# Design review: a minibinder for a Nitrospirota PDZ domain-containing protein

Target sequence: MTLEEATKLGEDFGMIVGDVDEEIKRELKLDQAQGVAVFEVIGNSRADYAGIKVRSVIKEIDKTEIRNMLDFGKAIKRGMKECNFTIGTYESADPGDPVGWGVNFHFVGCRRD

Starting binder sequence: QRFRDAGLSPEDVERLERILNGEFLEGARELRRLAKSLPEEEKQKVADVFEEMLKEVKAALKASGGSSRELARQVQKLEDFLFIIKHARQ

The predicted pose of the binder on its target:
Amino acid sequence: MTLEEATKLGEDFGMIVGDVDEEIKRELKLDQAQGVAVFEVIGNSRADYAGIKVRSVIKEIDKTEIRNMLDFGKAIKRGMKECNFTIGTYESADPGDPVGWGVNFHFVGCRRD
Amino acid sequence: QRFRDAGLSPEDVERLERILNGEFLEGARELRRLAKSLPEEEKQKVADVFEEMLKEVKAALKASGGSSRELARQVQKLEDFLFIIKHARQ
Repeated sequence: MTLEEATKLGEDFGMIVGDVDEEIKRELKLDQAQGVAVFEVIGNSRADYAGIKVRSVIKEIDKTEIRNMLDFGKAIKRGMKECNFTIGTYESADPGDPVGWGVNFHFVGCRRD
Repeated sequence: QRFRDAGLSPEDVERLERILNGEFLEGARELRRLAKSLPEEEKQKVADVFEEMLKEVKAALKASGGSSRELARQVQKLEDFLFIIKHARQ
């Protein structure tokens, strides 16, 4: 699994994502520069329908911890083959509350043509 | 308008106004594309305008007692836009 492959899998799911680096850690006030941040969600995509939000950090997919884009690529690839899976994020809990961050779980349903 | 007063080109002002007035996800996509094309100085000008707007909307939300869902959504939108402009290097 390469970074390019993981990025493409994210785009296929409907989002533009990247590693949490030190700049993002500071911006989002995270404990570690770890996880995968969401920069864009494509309208009417599987990511959109699952409720994935811009400015969130993906922390797990099903029971797999997501520390970086490699973990993301492997886990999202497996999840997209399965009918149902869950994406766990660290995100703002309330609109407009910059300090109200918490864990949320987004259910991804079966894809239909 | 604020973008013009900040010294942004008329072309960029027009794009930014469309971004602010359009659908959120389409606007976020267009903002990311614009940010990737802008020099760092120009990105900072845009970020500064968004920071000013965010400060004003937060003050209005506080004045409302924190109960206005519309103002809260505007805060979220501006916070998301700031995140995009600051991190759109790829």

The target is a PDZ domain-containing protein from Nitrospirota, and the sequence shown may be a single domain of it. Its site combines nonpolar side chains (I24 and L28 in a helix, F39 and V41 in a strand, V54 and P95 in loops) with the acidic D21, E23, E27, E40 and D94 and the basic R55.

The 90-residue binder starts with helix 3 against target I16, E40 and V41. Its helix 5 runs from target P95, past V54, R55 and F39, to E27, and the loop that follows reaches target D21 and E23. All structures and effects on binding described here come from a predictive model, and none has been measured in the laboratory. Each step alters the best design so far, called the parent, and is judged against it.

## Step 1: E42D

E42D shortens an acidic side chain in binder helix 4, and predicted affinity falls sharply. Neither glutamate nor aspartate keeps a consistent contact with the target, yet binder L25 leaves target V41 and binder A72 leaves target P95. Aspartate is a poorer helix former and may disturb the fold, but local contacts do not explain the result. The parent is kept.

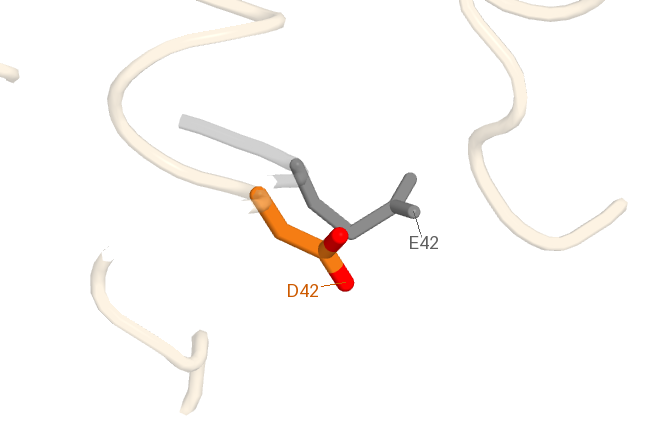
E42D, with the old side chain in gray and the new one in orange; target residues, blue in the close-ups, are too distant to appear here. Dashes in these pictures mark polar contacts in a single prediction; the text counts only contacts that most of the models share.

## Step 2: A72Y, V75D and F83W

Together, A72Y, V75D and F83W in binder helix 5 are computed to be unfavorable. Y72 keeps alanine's contact with target P95, adds D94 and hydrogen bonds to the backbone of A93. D75 loses valine's faint contact with target G96. W83 gives up target I24 but adds E27, A37 and V38, including a hydrogen bond to the V38 backbone.

In helix 3, binder L25, R29 and R32 lose their packing against target V41, E40 and I16, respectively, although R32 now leans on target E40. Gains along one helix may come at the other's expense, but no single substitution can be blamed. None is carried forward.

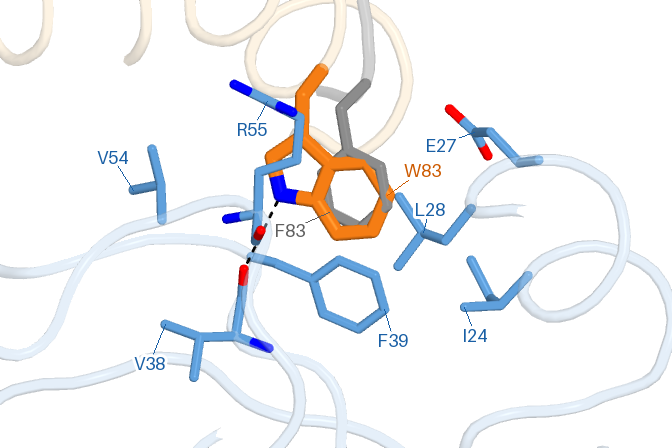
F83W among target I24, E27, L28, V38, F39, V54 and R55.

## Step 3: A72V

With A72V alone in binder helix 5, predicted affinity falls steeply. Valine rests against target P95 as alanine does, so the added bulk finds no new partner, and binder L25 again loses target V41. A beta-branched side chain may sit awkwardly in this helix, though so small a change in contacts hardly accounts for the size of the drop. The parent keeps alanine.

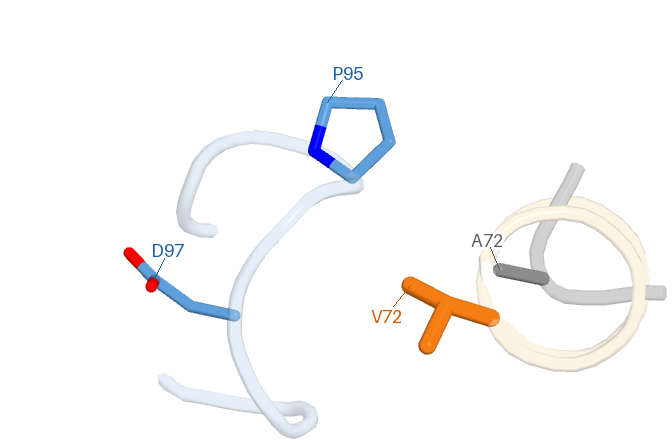
A72V beside target P95 and D97.

## Step 4: I84H

I84H, further along binder helix 5, is computed to be strongly unfavorable. In the parent, isoleucine makes a nonpolar contact with target V54. The variant cannot be placed reliably on the target, so its contacts are unknown. A polar imidazole ring is plausibly a poor partner for valine's methyl groups, and I84 stays.

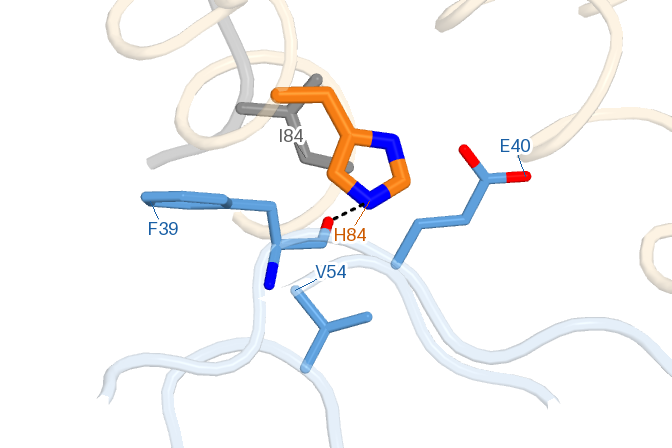
I84H with target F39, E40 and V54.

## Step 5: Q1M

Predicted affinity falls when Q1M changes the binder's first residue. Neither side chain settles against the target. Elsewhere, binder F83 gains target E27 and binder L25 loses target V41, while binder E26 hydrogen bonds to the backbone of target G43 and comes close to target E40. Repulsion between E26 and that glutamate could contribute, but its link to the chain terminus is unclear. The substitution is dropped.

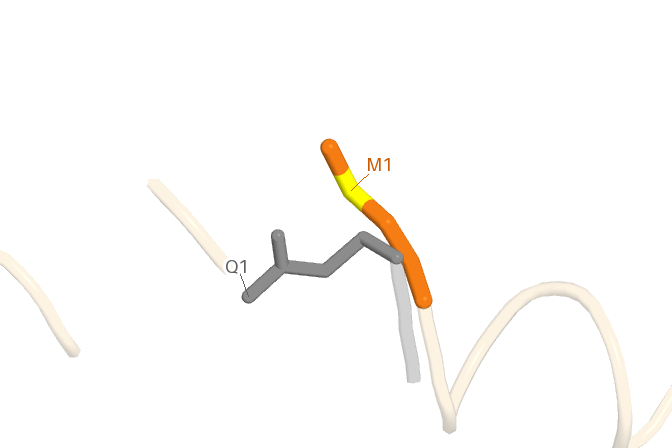
Q1M, with no target residue near enough to be drawn.

## Step 6: K86I

K86I, near the end of binder helix 5, brings a large fall in predicted affinity. The parent's lysine forms a salt bridge with target E27, whereas the variant has no dependable modelled placement. Isoleucine is shorter, branched and uncharged, so the loss of a charge partner for this acidic target helix is a likely cause. K86 is retained.

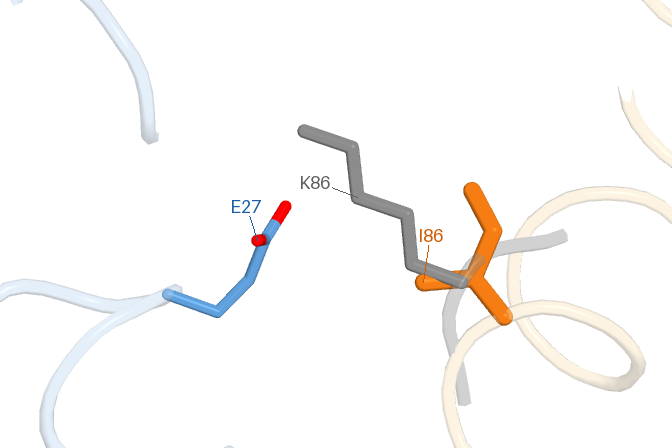
K86I next to target E27.

## Step 7: A72K

A72K puts a lysine in binder helix 5, and predicted affinity rises. Alanine's contact with target P95 gives way to a salt bridge with the neighboring D94. Lysine's flexible chain and terminal positive charge appear to suit this acidic loop, offering an interaction that valine cannot make in step 3. This design becomes the parent.

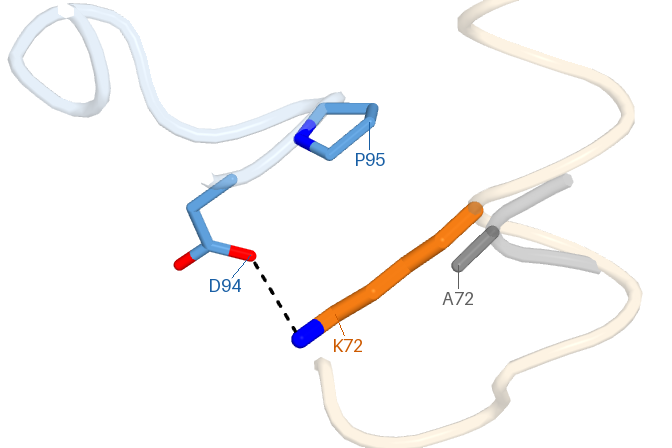
A72K beside target D94 and P95.

## Step 8: K72L

At the same binder position, K72L is computed to be highly unfavorable. Leucine lies against target G96, and the salt bridge to target D94 disappears. Binder L25 also loses target V41, and binder V75 loses target P95. Taken with the valine result, this suggests that nonpolar bulk is no substitute for lysine's charge and reach. K72 stays.

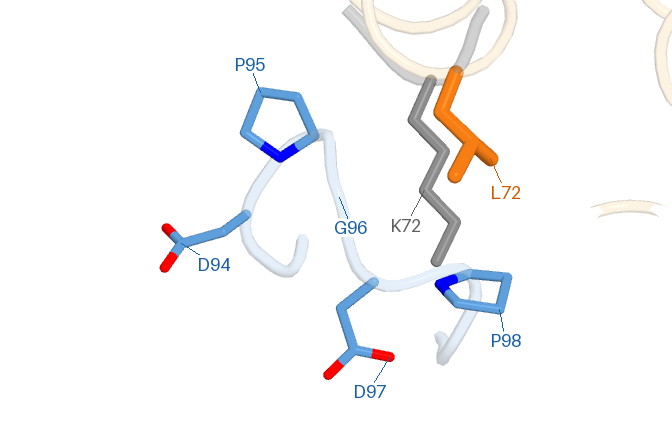
K72L with target D94, P95, G96, D97 and P98.

## Step 9: R32H, L61S and D80P

Predicted affinity falls sharply with R32H, L61S and D80P, in binder helices 3, 4 and 5. In the parent, R32 touches target I16 and pairs with target E40, L61 grazes target P95 and G96, and D80 meets target V54 while pairing with target R55. No trustworthy complex emerges for the variant.

Proline inside a helix is an obvious suspect, since it cannot donate a backbone hydrogen bond. However, the set also removes charge partners and a leucine that may support the fold, and these effects cannot be separated. The parent is unchanged.

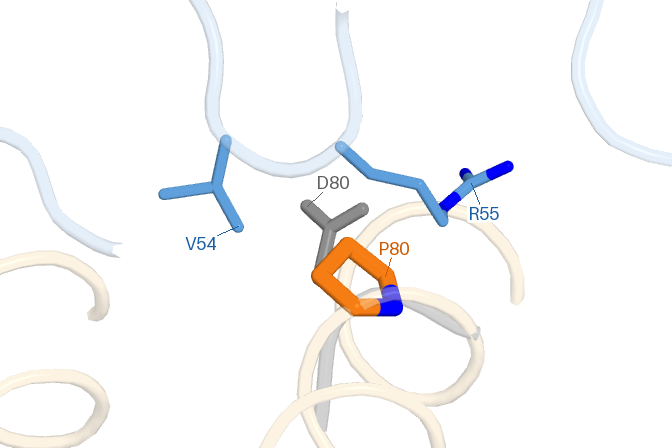
D80P near target V54 and R55, with the variant laid onto the parent's pose.

## Step 10: H87F

H87F, in the loop after binder helix 5, is computed to be favorable. Histidine lies against target E23, I24 and F39 and hydrogen bonds to E27. Phenylalanine keeps those neighbors and trades the hydrogen bond for packing against target E27, which binder K86 now also rests against.

A nonpolar ring probably suits target I24, F39 and the methylene groups of the glutamates well enough to outweigh the lost bond. F87 joins K72 in the parent.

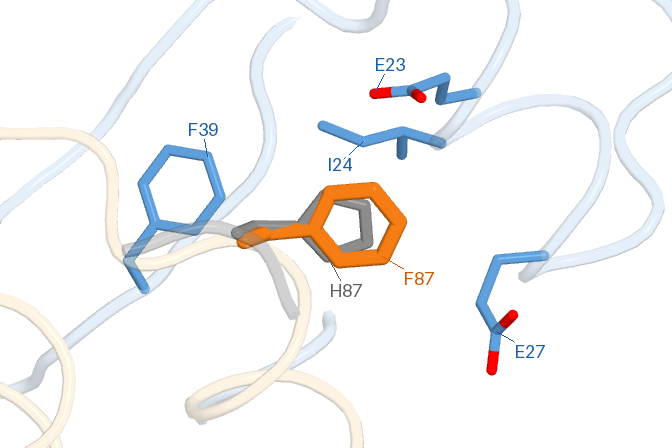
H87F among target E23, I24, E27 and F39.

## Step 11: G22A, R29K and R89N

Predicted affinity rises when R29K in binder helix 3 is combined with the loop substitutions G22A and R89N. Position 22 has no lasting target contact before or after, and K29 lies against target E40 as the arginine does. N89 gives up the salt bridges to target D21 and E23. Meanwhile, binder L25 gains target D48, binder Q90 gains target F39, and binder K86 loses its packing against target E27.

Exposed salt bridges near a chain end may be worth little, and alanine may stiffen its loop, but no substitution is tested separately. All three are carried forward.

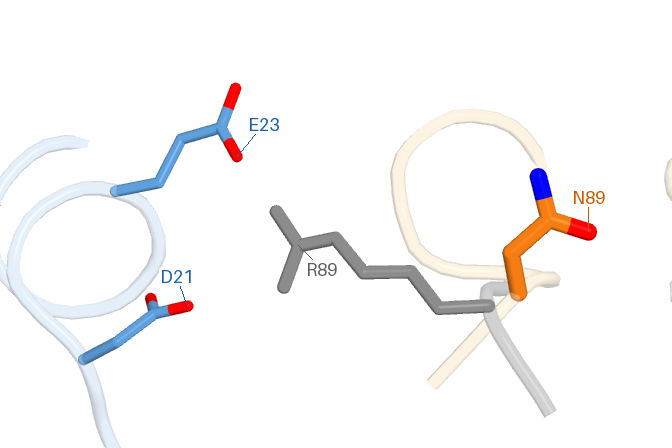
R89N beside target D21 and E23.

## Step 12: L25H, R33Q and D80F

The combination of L25H and R33Q in binder helix 3 with D80F in helix 5 is computed to be very unfavorable. The parent's L25 contacts target V41 and D48, its R33 forms a salt bridge with target E40, and its D80 sits against target V54 and pairs with R55. The variant's position on the target is uncertain. Making a nonpolar contact polar while removing charge partners could weaken the hold of both helices, though each substitution's share is unknown. The set is discarded.

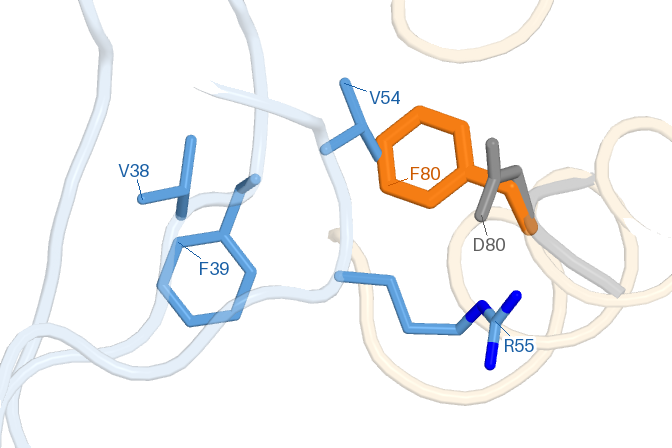
D80F with target V38, F39, V54 and R55, the variant superimposed on the parent's pose.

## Step 13: L82I

L82I in binder helix 5 leaves predicted affinity essentially unchanged. Leucine makes no persistent contact with the target, and isoleucine only brushes target E27, against which binder K86 regains its packing. The position seems peripheral enough to tolerate a nonpolar side chain of the same size. The parent keeps leucine.

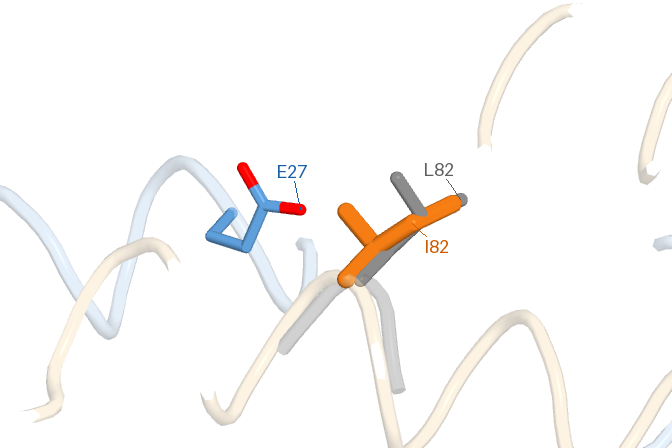
L82I near target E27.

## Step 14: F83W

With F83W alone in binder helix 5, predicted affinity stays about level. Phenylalanine sits among target L28, F39 and R55. Tryptophan keeps these, adds target I24, E27 and A37, and hydrogen bonds to the backbone of V38. Binder R32 replaces K29 in packing against target E40, and binder K86 gains target E23.

The site evidently has room for a larger aromatic ring, but the contacts do not explain why the wider footprint brings no gain. The result also suggests that tryptophan alone is not behind the fall in step 2, although that parent differs. F83 stays.

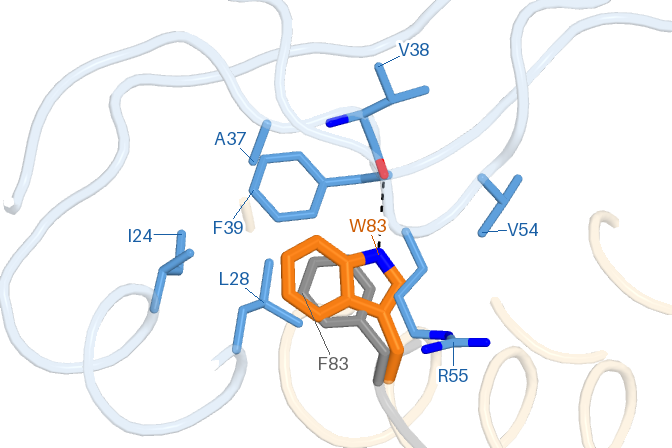
F83W surrounded by target I24, L28, A37, V38, F39, V54 and R55.

## Step 15: K72E, Q76L and E79A

K72E, Q76L and E79A alter one face of binder helix 5, and predicted affinity falls greatly. In the parent, K72 pairs with target D94, Q76 hydrogen bonds to target S92, and both touch target P95. Binder E79 pairs with target R55.

The variant yields no reliable binding geometry. Its new side chains cannot reproduce those polar interactions, and E72 would bring a negative charge toward target D94. Any of these changes could contribute, and none is kept.

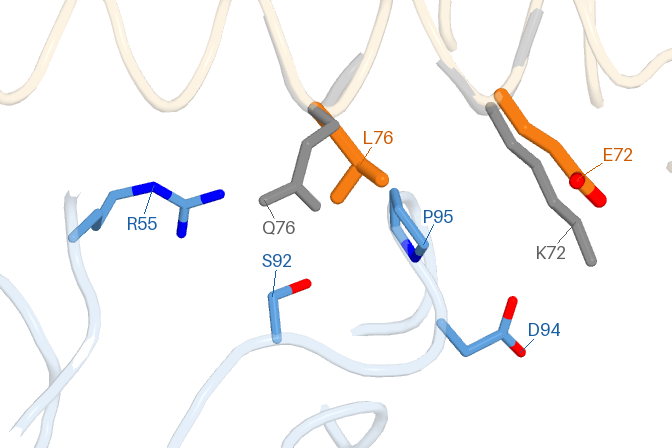
Q76L and K72E near target R55, S92, D94 and P95, with the variant laid onto the parent's pose.

## Step 16: K29R, K72R and F87Y

K29R, K72R and F87Y, in binder helix 3, helix 5 and the terminal loop, are computed to be strongly unfavorable together. R29 still lies against target E40. R72 keeps the salt bridge to target D94 but loses P95. Y87 retains phenylalanine's neighbors and adds a hydrogen bond to the backbone of target E23. Binder R32 gains packing against target E40, while binder D80 loses it against target R55.

These modest shifts do not explain so large a fall. Chemically conservative substitutions can be costly in the predictions even when most contacts survive. The parent stands.

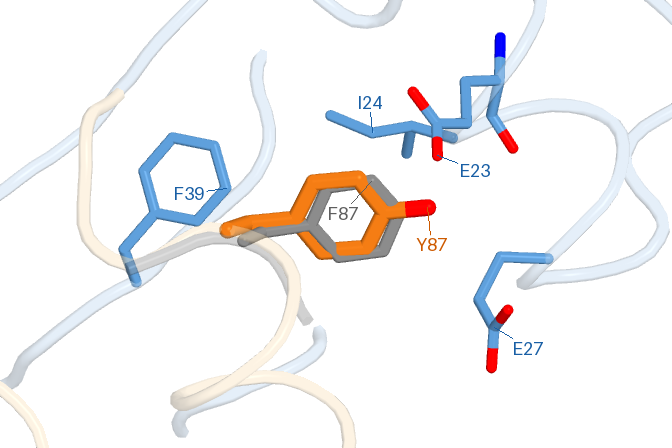
F87Y among target E23, I24, E27 and F39.

## Step 17: F83L

Predicted affinity falls steeply with F83L in binder helix 5. The parent's ring contacts target L28, F39 and R55, while the leucine variant cannot be positioned with any certainty. Since tryptophan is tolerated here, hydrophobicity alone seems insufficient. A broad, flat aromatic face probably fits better between the target's phenyl ring and arginine. F83 is retained.

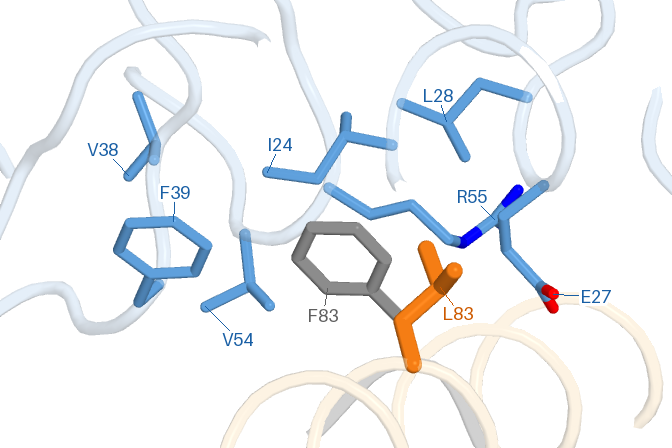
F83L with target I24, E27, L28, V38, F39, V54 and R55, the variant superimposed on the parent's pose.

## Step 18: R32T, D80Q and F83I

R32T in binder helix 3, with D80Q and F83I in helix 5, is computed to be highly unfavorable. The substitutions remove the charges that pair R32 with target E40 and D80 with target R55, along with the ring that meets target L28, F39 and R55. The modelled complex is too uncertain to give new contacts. The outcome fits an aromatic preference at binder position 83 but does not isolate it. All three are set aside.

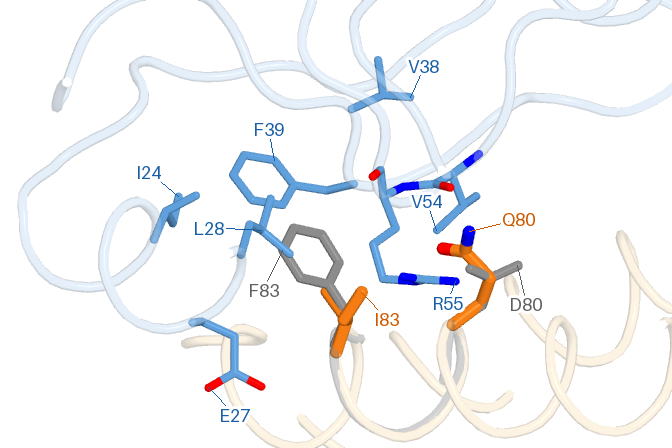
F83I and D80Q with target I24, E27, L28, V38, F39, V54 and R55, the variant laid onto the parent's pose.

## Step 19: I84H

When I84H is made in helix 5 of the current parent, predicted affinity falls sharply, as in step 4. This time the contacts can be read: histidine leaves target V54, lies against E40 and hydrogen bonds to the backbone of F39. Binder E79 and K86 gain packing against target R55 and E27, respectively. However, binder L25 loses target V41 and D48, and binder K29 loses target E40.

The new hydrogen bond apparently cannot make up for the lost nonpolar contact and the loosening of helix 3. Isoleucine stays.

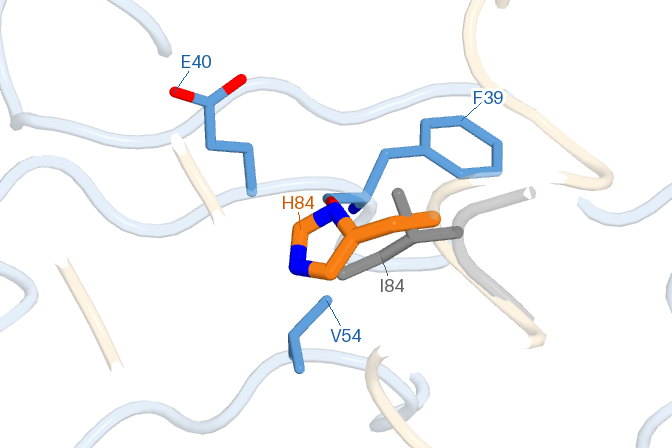
I84H beside target F39, E40 and V54.

## The resulting design

The best design is the one formed in step 11. It carries G22A, R29K, A72K, H87F and R89N, its predicted affinity is far above that of the starting binder, and its interface is modelled with confidence.

Final binder sequence: QRFRDAGLSPEDVERLERILNAEFLEGAKELRRLAKSLPEEEKQKVADVFEEMLKEVKAALKASGGSSRELKRQVQKLEDFLFIIKFANQ

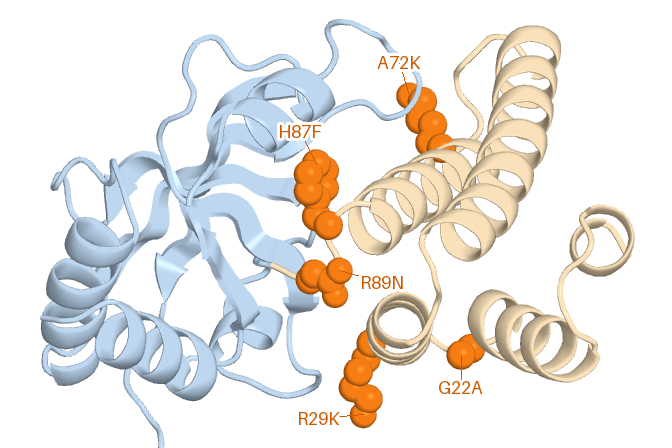
The whole final complex, with the target in pale blue, the binder in pale orange and the side chains that differ from the start as orange spheres.

## What this target wants from a binder

The predictions favor a nonpolar center built on binder helix 5 and the loop after it. Position 83 calls for an aromatic ring against target L28, F39 and R55, with phenylalanine and tryptophan about equal. Isoleucine is preferred to histidine at binder position 84, against target V54, and phenylalanine is preferred to histidine at 87, against target I24 and F39.

Around that center, the predictions favor complementary charges. Single substitutions support binder K72 facing target D94 and binder K86 facing target E27. The best design also sets binder E79 and D80 against target R55, binder R32 and R33 against target E40, binder Q76 against target S92, and binder L25 against target V41 and D48. Those positions are changed only in groups, so their individual importance is less certain. The salt bridges of binder R89 appear dispensable, at least alongside G22A and R29K.

The predictions argue against valine or leucine at binder position 72, leucine at 83, histidine at 84 and isoleucine at 86, and against combinations that strip away partners of target E40 and R55. Residues away from the interface also need care, as E42D and Q1M show. Added contacts or backbone hydrogen bonds do not by themselves raise predicted affinity, and it falls in every variant seen to lose the contact between binder L25 and target V41. The favored designs keep helix 3 and helix 5 seated on the target together.